# Refining a minibinder against a Weissella transposase domain

The target is a transposase InsH N-terminal domain-containing protein from Weissella, possibly just one domain of it: MGKYHVTNYEQMSFDDFNQPSGLPIDRDNRWVVRADNIPWHDLEKQYALVFTSNRGPKPLPFRLVFGALMIQQLLELTDEETLEQIKENPYLQYFVGQSGYVYQRPFSSSTLSRARQRIGDDEVLAMVDQIEEMMIAKGVTSKIGKRHQ

The starting design is a 94-residue minibinder: MSENEKAREEFFDEIFKTFDKLYKKKGVPEEEQEKYNKILEEQKEKSSDLSPEQYKEAQKEVDKVIDKILKKAVSSKFIAIIVLYIFLVLEMLR

Backbone model:
Amino acid sequence: MGKYHVTNYEQMSFDDFNQPSGLPIDRDNRWVVRADNIPWHDLEKQYALVFTSNRGPKPLPFRLVFGALMIQQLLELTDEETLEQIKENPYLQYFVGQSGYVYQRPFSSSTLSRARQRIGDDEVLAMVDQIEEMMIAKGVTSKIGKRHQ
Amino acid sequence: MSENEKAREEFFDEIFKTFDKLYKKKGVPEEEQEKYNKILEEQKEKSSDLSPEQYKEAQKEVDKVIDKILKKAVSSKFIAIIVLYIFLVLEMLR
């Protein structure tokens, strides 16, 4: 059994992301721009203070799980579709804080469902909607989803 | 005290008053009230010094979300969302 290695993935830049060979670097990709404008580390700290006790096992990284929930809400995907999209799209892997492209799902669909239930469906929706409205209002990105007000 | 520090104090004074009303209206247990108030105090201590105009804008955005949430018959989890939203608004206005 090998040792566990802790990888620091928080607030990395796209320049640090290991893209597959032959893919053009698109720093203006809508997911790259969004990821760079979300304060993932600070959100994780506030989330941990609000939603979790001071005990229990270490959860998956916040950016990984909440980023997947954001993708799911913005693209209106099922749990299974969300994980497939992340597996197939290196920009989505950057968005959720992966250090490089790997053709794998980041975690199981039941893990995504449990994370959504822990936060609450309405609470996830409200957080995602607010982050997106702020991004659009500041001119950081265009809409991703089919519908928007 | 600078203009910015005064604006921060006034902004959070209004936030604490608003949360006290929310706690009473939603019947939030005192231990949860203490948790949220502690988080709000930490946000106040660590918040950036925004300008008075930026704090006025932040107040407008927070008021909109509070009004929306008050129209729903919801659990205390929505109070937690307001706490996170206040943080988000302050970060975006920097």

The site is mostly helical. It combines the target's hydrophobic Leu43, Leu49, Val50, Phe51, Met127, Ile131 and Met134 with polar residues such as Asp42, Gln46, Glu123 and Gln130. The binder meets it with helices 2 and 4.

All structures are models, and whether an edit strengthens, weakens or maintains binding is decided by computation, not measurement. Each variant is built from and compared with the incumbent, the best design so far. Edits always refer to the binder.

## Helix 4 and a loop away from the site

Changing lysine 77 to leucine and leucine 88 to valine is predicted to be severely damaging. In the incumbent, Lys77 lies against the target's Glu123, and Leu88 rests on its Leu43, Ile131 and Met134. The variant yields no reliable bound model. Losing a polar group at one end of helix 4 or hydrophobic reach farther along could be responsible, but the pair cannot be separated.

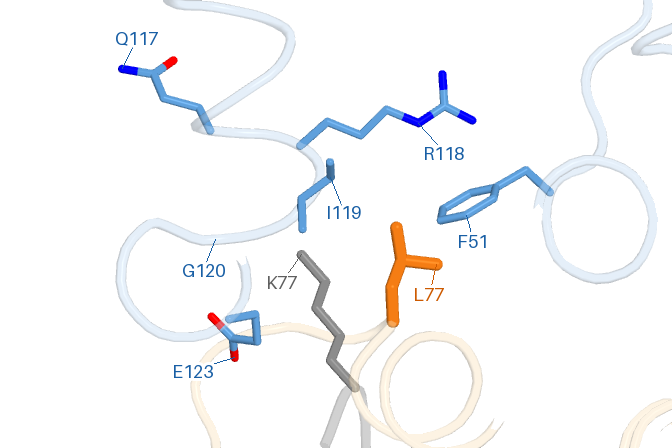
Lysine 77 to leucine near the target's Phe51, Arg118 and Glu123, with the old side chain gray, the new one orange and target residues blue. Dashes in these pictures mark polar contacts in a single prediction; a bond that most other predictions lack is treated as absent in the text.

Serine 51 to threonine, together with isoleucine 86 to valine, is predicted to be advantageous. Neither position, one in a loop and one in helix 4, holds a lasting contact with the target before or after. Elsewhere, the binder's Val83 now meets the target's Val50, and its Val89 meets Met134. Helix 4 may sit better, though neither edit can be credited alone. This variant becomes the incumbent.

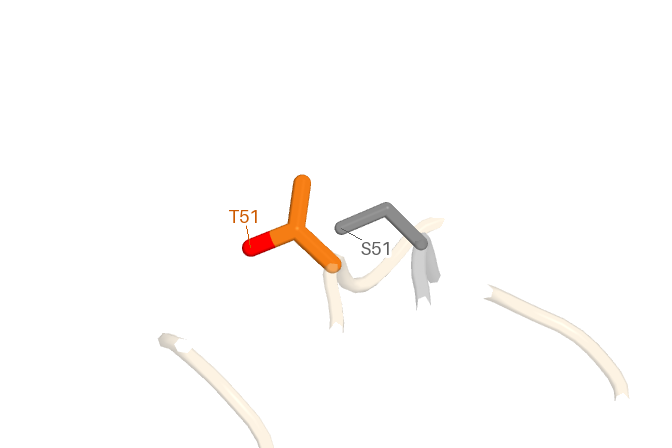
Serine 51 to threonine, with no target residue near enough to appear.

## The hydrophobic contact of helix 2 and the flanks of helix 4

Isoleucine 39 to tyrosine is predicted to be highly damaging. From helix 2, Ile39 presses against the target's Leu49 and Val50, a natural match of aliphatic side chains. With tyrosine, the complex cannot be modelled with confidence, perhaps because the large ring and its hydroxyl fit this patch poorly.

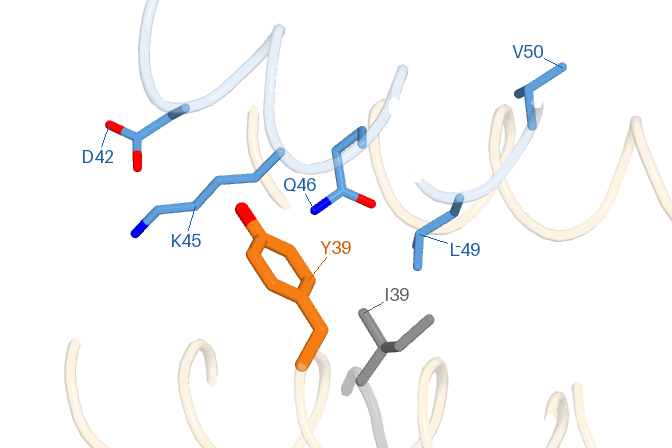
Isoleucine 39 to tyrosine beside the target's Gln46, Leu49 and Val50.

A variant combining phenylalanine 78 to tyrosine with phenylalanine 87 to methionine is predicted to be severely damaging. In helix 4, Phe78 leans on the target's Glu123, while Phe87 covers its Asp42, Leu43 and Gln46. No trustworthy binding arrangement emerges after the edits. Trading a broad, rigid ring for a flexible chain at 87 is a plausible cause, but the added hydroxyl at 78 may also matter.

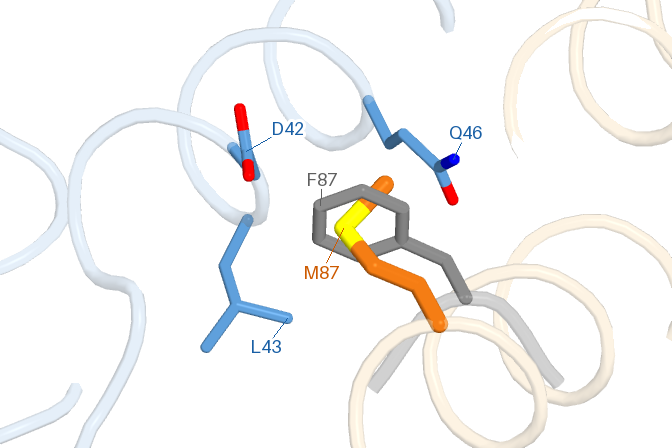
Phenylalanine 87 to methionine beside the target's Asp42, Leu43 and Gln46.

Isoleucine 39 to glutamine is predicted to be very damaging. The binder again lacks a dependable placement, this time with a polar amide in place of the hydrocarbon that faced the target's Leu49 and Val50. Taken with the tyrosine result, this suggests that the position needs a compact, nonpolar side chain.

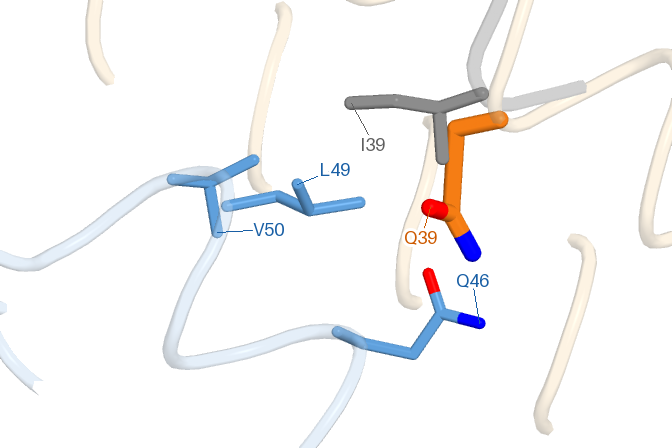
Isoleucine 39 to glutamine near the target's Gln46, Leu49 and Val50.

On its own, lysine 77 to tryptophan is predicted to be severely damaging. In the present incumbent, Lys77 lies along the target's Arg118 and hydrogen-bonds to the backbone of Gln117 and Arg118. The tryptophan variant gives no credible complex. A rigid indole probably cannot reach backbone carbonyls as a slender, flexible hydrogen-bond donor can.

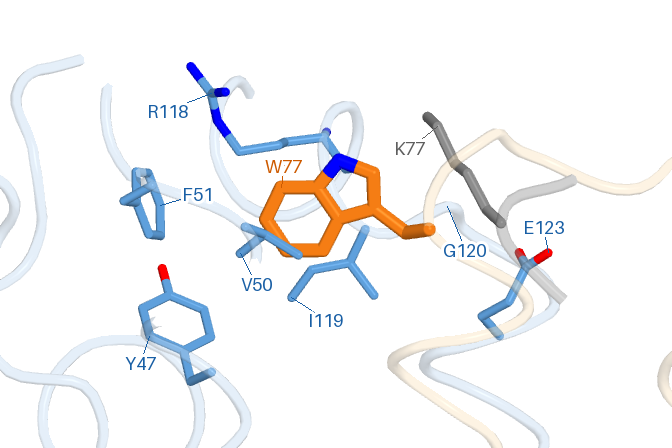
Lysine 77 to tryptophan among the target's Phe51, Arg118, Ile119 and Glu123.

## The middle of helix 4

Tyrosine 85 to aspartate is predicted to be damaging. Tyr85 both rests against the target's Gln130 and hydrogen-bonds to it, whereas the short aspartate only grazes it. The binder also loses contacts with the target's Pro39, Val50 and Met134. Aspartate covers little surface, favors helices poorly and adds negative charge near an acidic target helix, any of which could contribute.

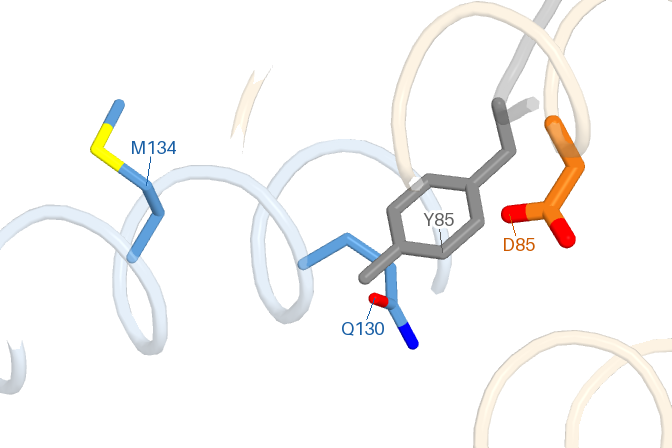
Tyrosine 85 to aspartate near the target's Gln130 and Met134.

Tyrosine 85 to leucine is predicted to be advantageous. Leucine gives up the hydrogen bond but stays against the target's Gln130 and adds contact with Met127, while the binder's Phe78 leaves the target's Glu123. Read alongside aspartate, this implies that nonpolar packing matters more here than the hydrogen bond. Leu85 is carried forward.

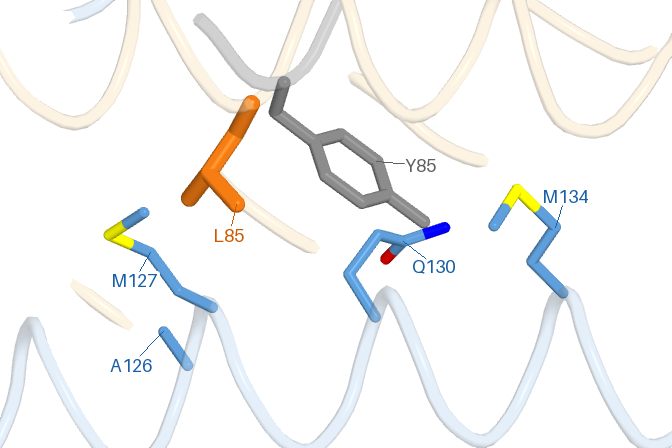
Tyrosine 85 to leucine beside the target's Ala126, Met127, Gln130 and Met134.

Next, leucine 84 to isoleucine is predicted to be advantageous. Both side chains nestle among the target's Gln46, Tyr47, Val50 and Met127, but isoleucine no longer reaches Phe51. The contacts alone do not explain the gain; branching nearer the backbone may simply suit this hollow. Ile84 joins the incumbent.

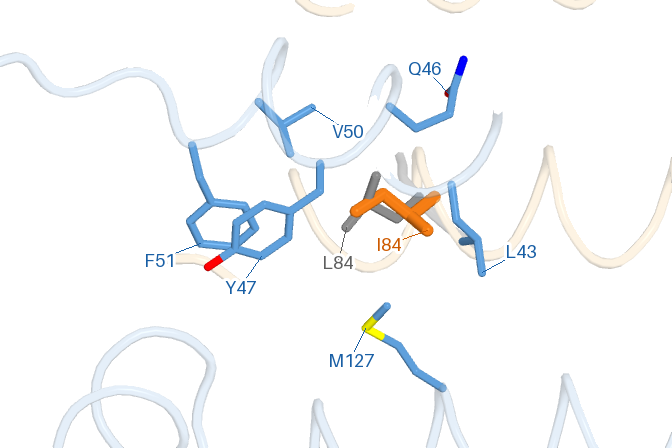
Leucine 84 to isoleucine amid the target's Gln46, Tyr47, Val50, Phe51 and Met127.

## Around the target's Val50

Pairing tyrosine 36 to phenylalanine with leucine 93 to tryptophan is predicted to be damaging. In helix 2, Tyr36 sits against the target's Val50, which Phe36 hardly reaches. Position 93, at the end of helix 4, makes no persistent target contact in either form. The binder's Glu91 and Arg94 gain contacts, evidently without compensating. Looser packing at Val50 may be the cost, though neither edit is tested alone.

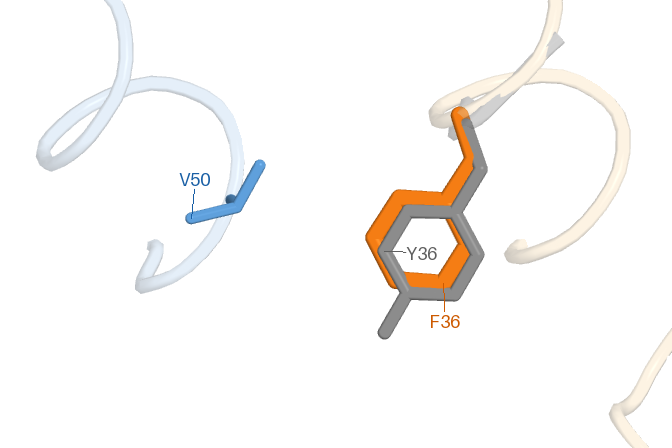
Tyrosine 36 to phenylalanine next to the target's Val50.

Serine 75 to threonine, combined with isoleucine 84 to leucine, is predicted to be damaging. Ser75, in the loop before helix 4, hydrogen-bonds to the backbone of the target's Ile119; threonine loses that bond and merely brushes Glu123. Leu84 regains the target's Phe51. The binder's helix 3 adds polar contacts, while its Leu85 and Leu88 lose the target's Ala126 and Leu43, respectively. Since leucine at 84 has already fared worse than isoleucine, threonine need not be to blame.

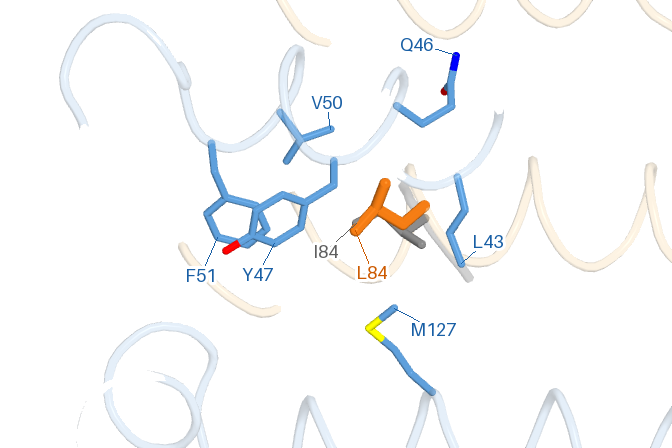
Isoleucine 84 to leucine amid the target's Gln46, Tyr47, Val50, Phe51 and Met127.

The variant with glutamate 42 to glutamine and alanine 80 to glycine is predicted to be advantageous. Position 42, in helix 2, only skims the target's Leu49 either way. Ala80, in helix 4, lies against the target's Val50 and Phe51, while glycine keeps just a faint contact with Val50. These contacts offer no clear explanation. Removing a negative charge might help against an acidic site, or removing a methyl might let the helix settle. Both edits are kept.

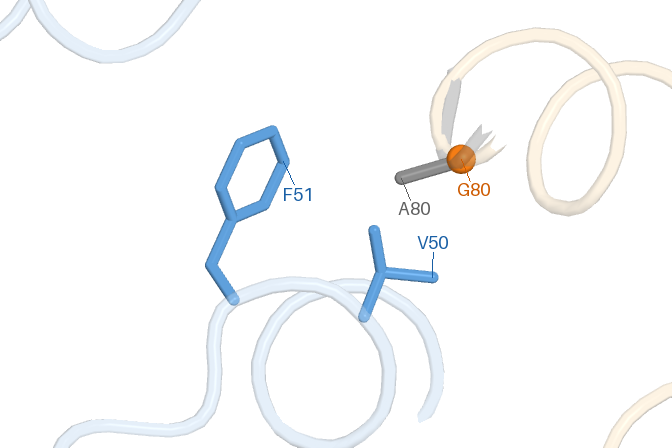
Alanine 80 to glycine facing the target's Val50 and Phe51.

## Polar contacts and the Phe51 pocket

Lysine 77 to glutamine is predicted to be tolerated, faring about as well as the incumbent. Glutamine drops the bond to the target's Gln117 backbone, keeps the one to Arg118 and gains contact with Phe51. The binder's Ser75 also forms a backbone hydrogen bond with the target's Glu123. Positive charge therefore seems dispensable at 77, provided a flexible donor remains, which neither leucine nor tryptophan supplies. The incumbent retains lysine.

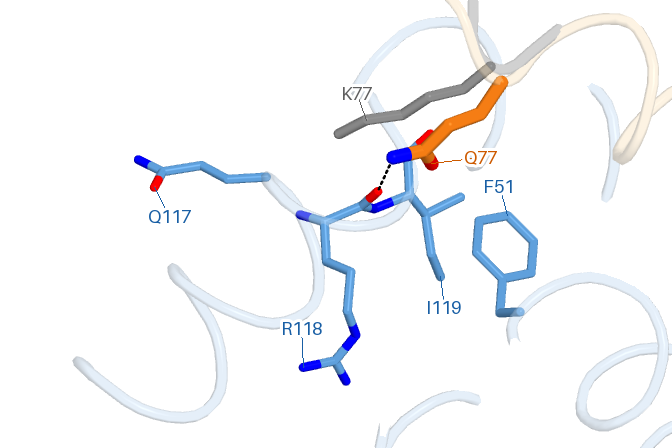
Lysine 77 to glutamine near the target's Phe51, Gln117, Arg118 and Ile119.

Changing lysine 35 to histidine and arginine 94 to asparagine is predicted to be severely damaging. From helix 2, Lys35 hydrogen-bonds to the backbone of the target's Val50; histidine instead lies against Leu49. The terminal position 94 has no stable target contact in either design. The binder shifts: its Lys46 gains a salt bridge to the target's Asp42, but its Ile39 leaves Leu49 and Val50, and its Gln43 loses a hydrogen bond to the target's Gln46. Lys35 may hold helix 2 in register, although its edit is not isolated.

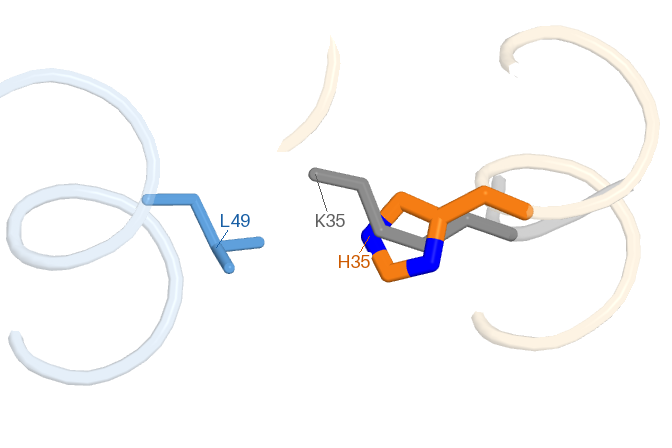
Lysine 35 to histidine near the target's Leu49, with the old binder superimposed on the new pose.

Glutamine 43 to isoleucine is predicted to be damaging. This helix 2 glutamine hydrogen-bonds to the target's Gln46, which isoleucine scarcely contacts. The binder's Val83 also parts from the target's Val50. Even with its Lys46 no longer close to the target's like-charged Lys45, the variant falls behind, suggesting that Gln46 needs a polar partner here.

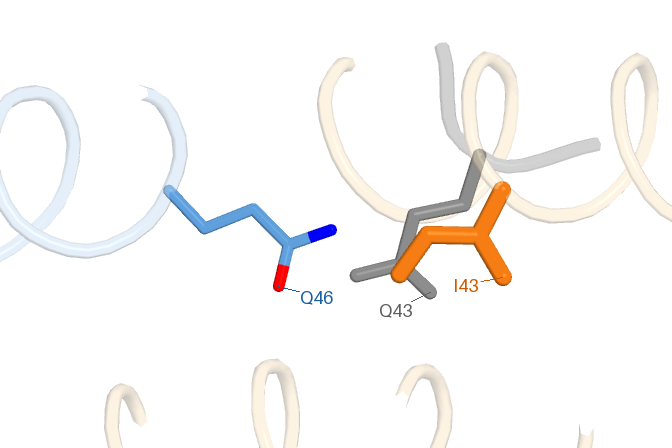
Glutamine 43 to isoleucine opposite the target's Gln46.

Isoleucine 81 to threonine, with valine 89 to alanine, is predicted to be tolerated, with no clear gain or loss. Ile81 meets the target's Phe51, Glu123 and Met127, of which threonine keeps only Glu123. Position 89 remains marginal, near the target's Gln130. Neighbors in helix 4 may compensate: Lys77 picks up the target's Phe51 and Phe78 its Ala126, although other contacts lapse. Neither edit is adopted.

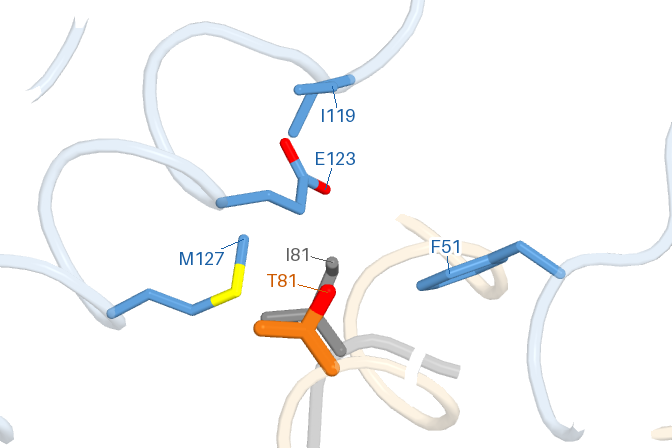
Isoleucine 81 to threonine among the target's Phe51, Ile119, Glu123 and Met127.

## The whole interface

The best design overall carries serine 51 to threonine, isoleucine 86 to valine, tyrosine 85 to leucine, leucine 84 to isoleucine, glutamate 42 to glutamine and alanine 80 to glycine. It is predicted to bind far better than the start, with a confidently modelled interface.

Its sequence is: MSENEKAREEFFDEIFKTFDKLYKKKGVPEEEQEKYNKILEQQKEKSSDLTPEQYKEAQKEVDKVIDKILKKAVSSKFIGIIVILVFLVLEMLR

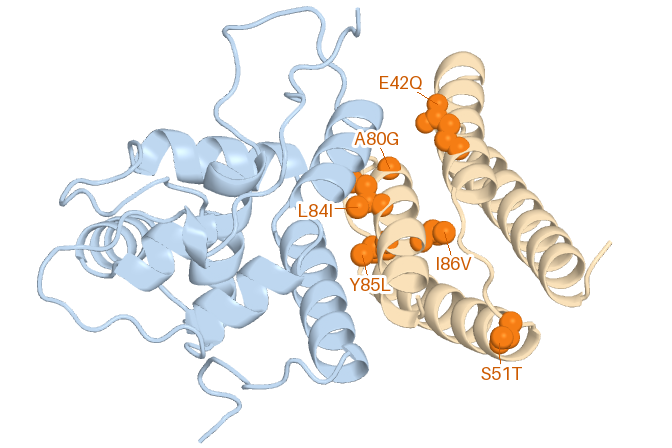
The final complex, with the target pale blue, the binder pale orange and side chains that differ from the start as orange spheres.

The predictions favor a hydrophobic face on the binder's helix 4, with isoleucine at 84 against the target's Tyr47, Val50 and Met127, and leucine at 85 against Met127 and Gln130. The binder's Phe87 and Leu88 cover the target's Leu43 and look worth keeping, though each is changed only in a paired edit. Position 81 appears more forgiving. On helix 2, the predictions favor the compact, nonpolar Ile39 against the target's Leu49 and Val50.

Around this core, they favor well-placed hydrogen bonds: the binder's Gln43 to the target's Gln46, lysine or glutamine at 77 to the backbone of the target's Arg118, and, less certainly, Lys35 to the backbone of the target's Val50. They argue against tyrosine or glutamine at 39, isoleucine at 43, tryptophan at 77 and aspartate at 85.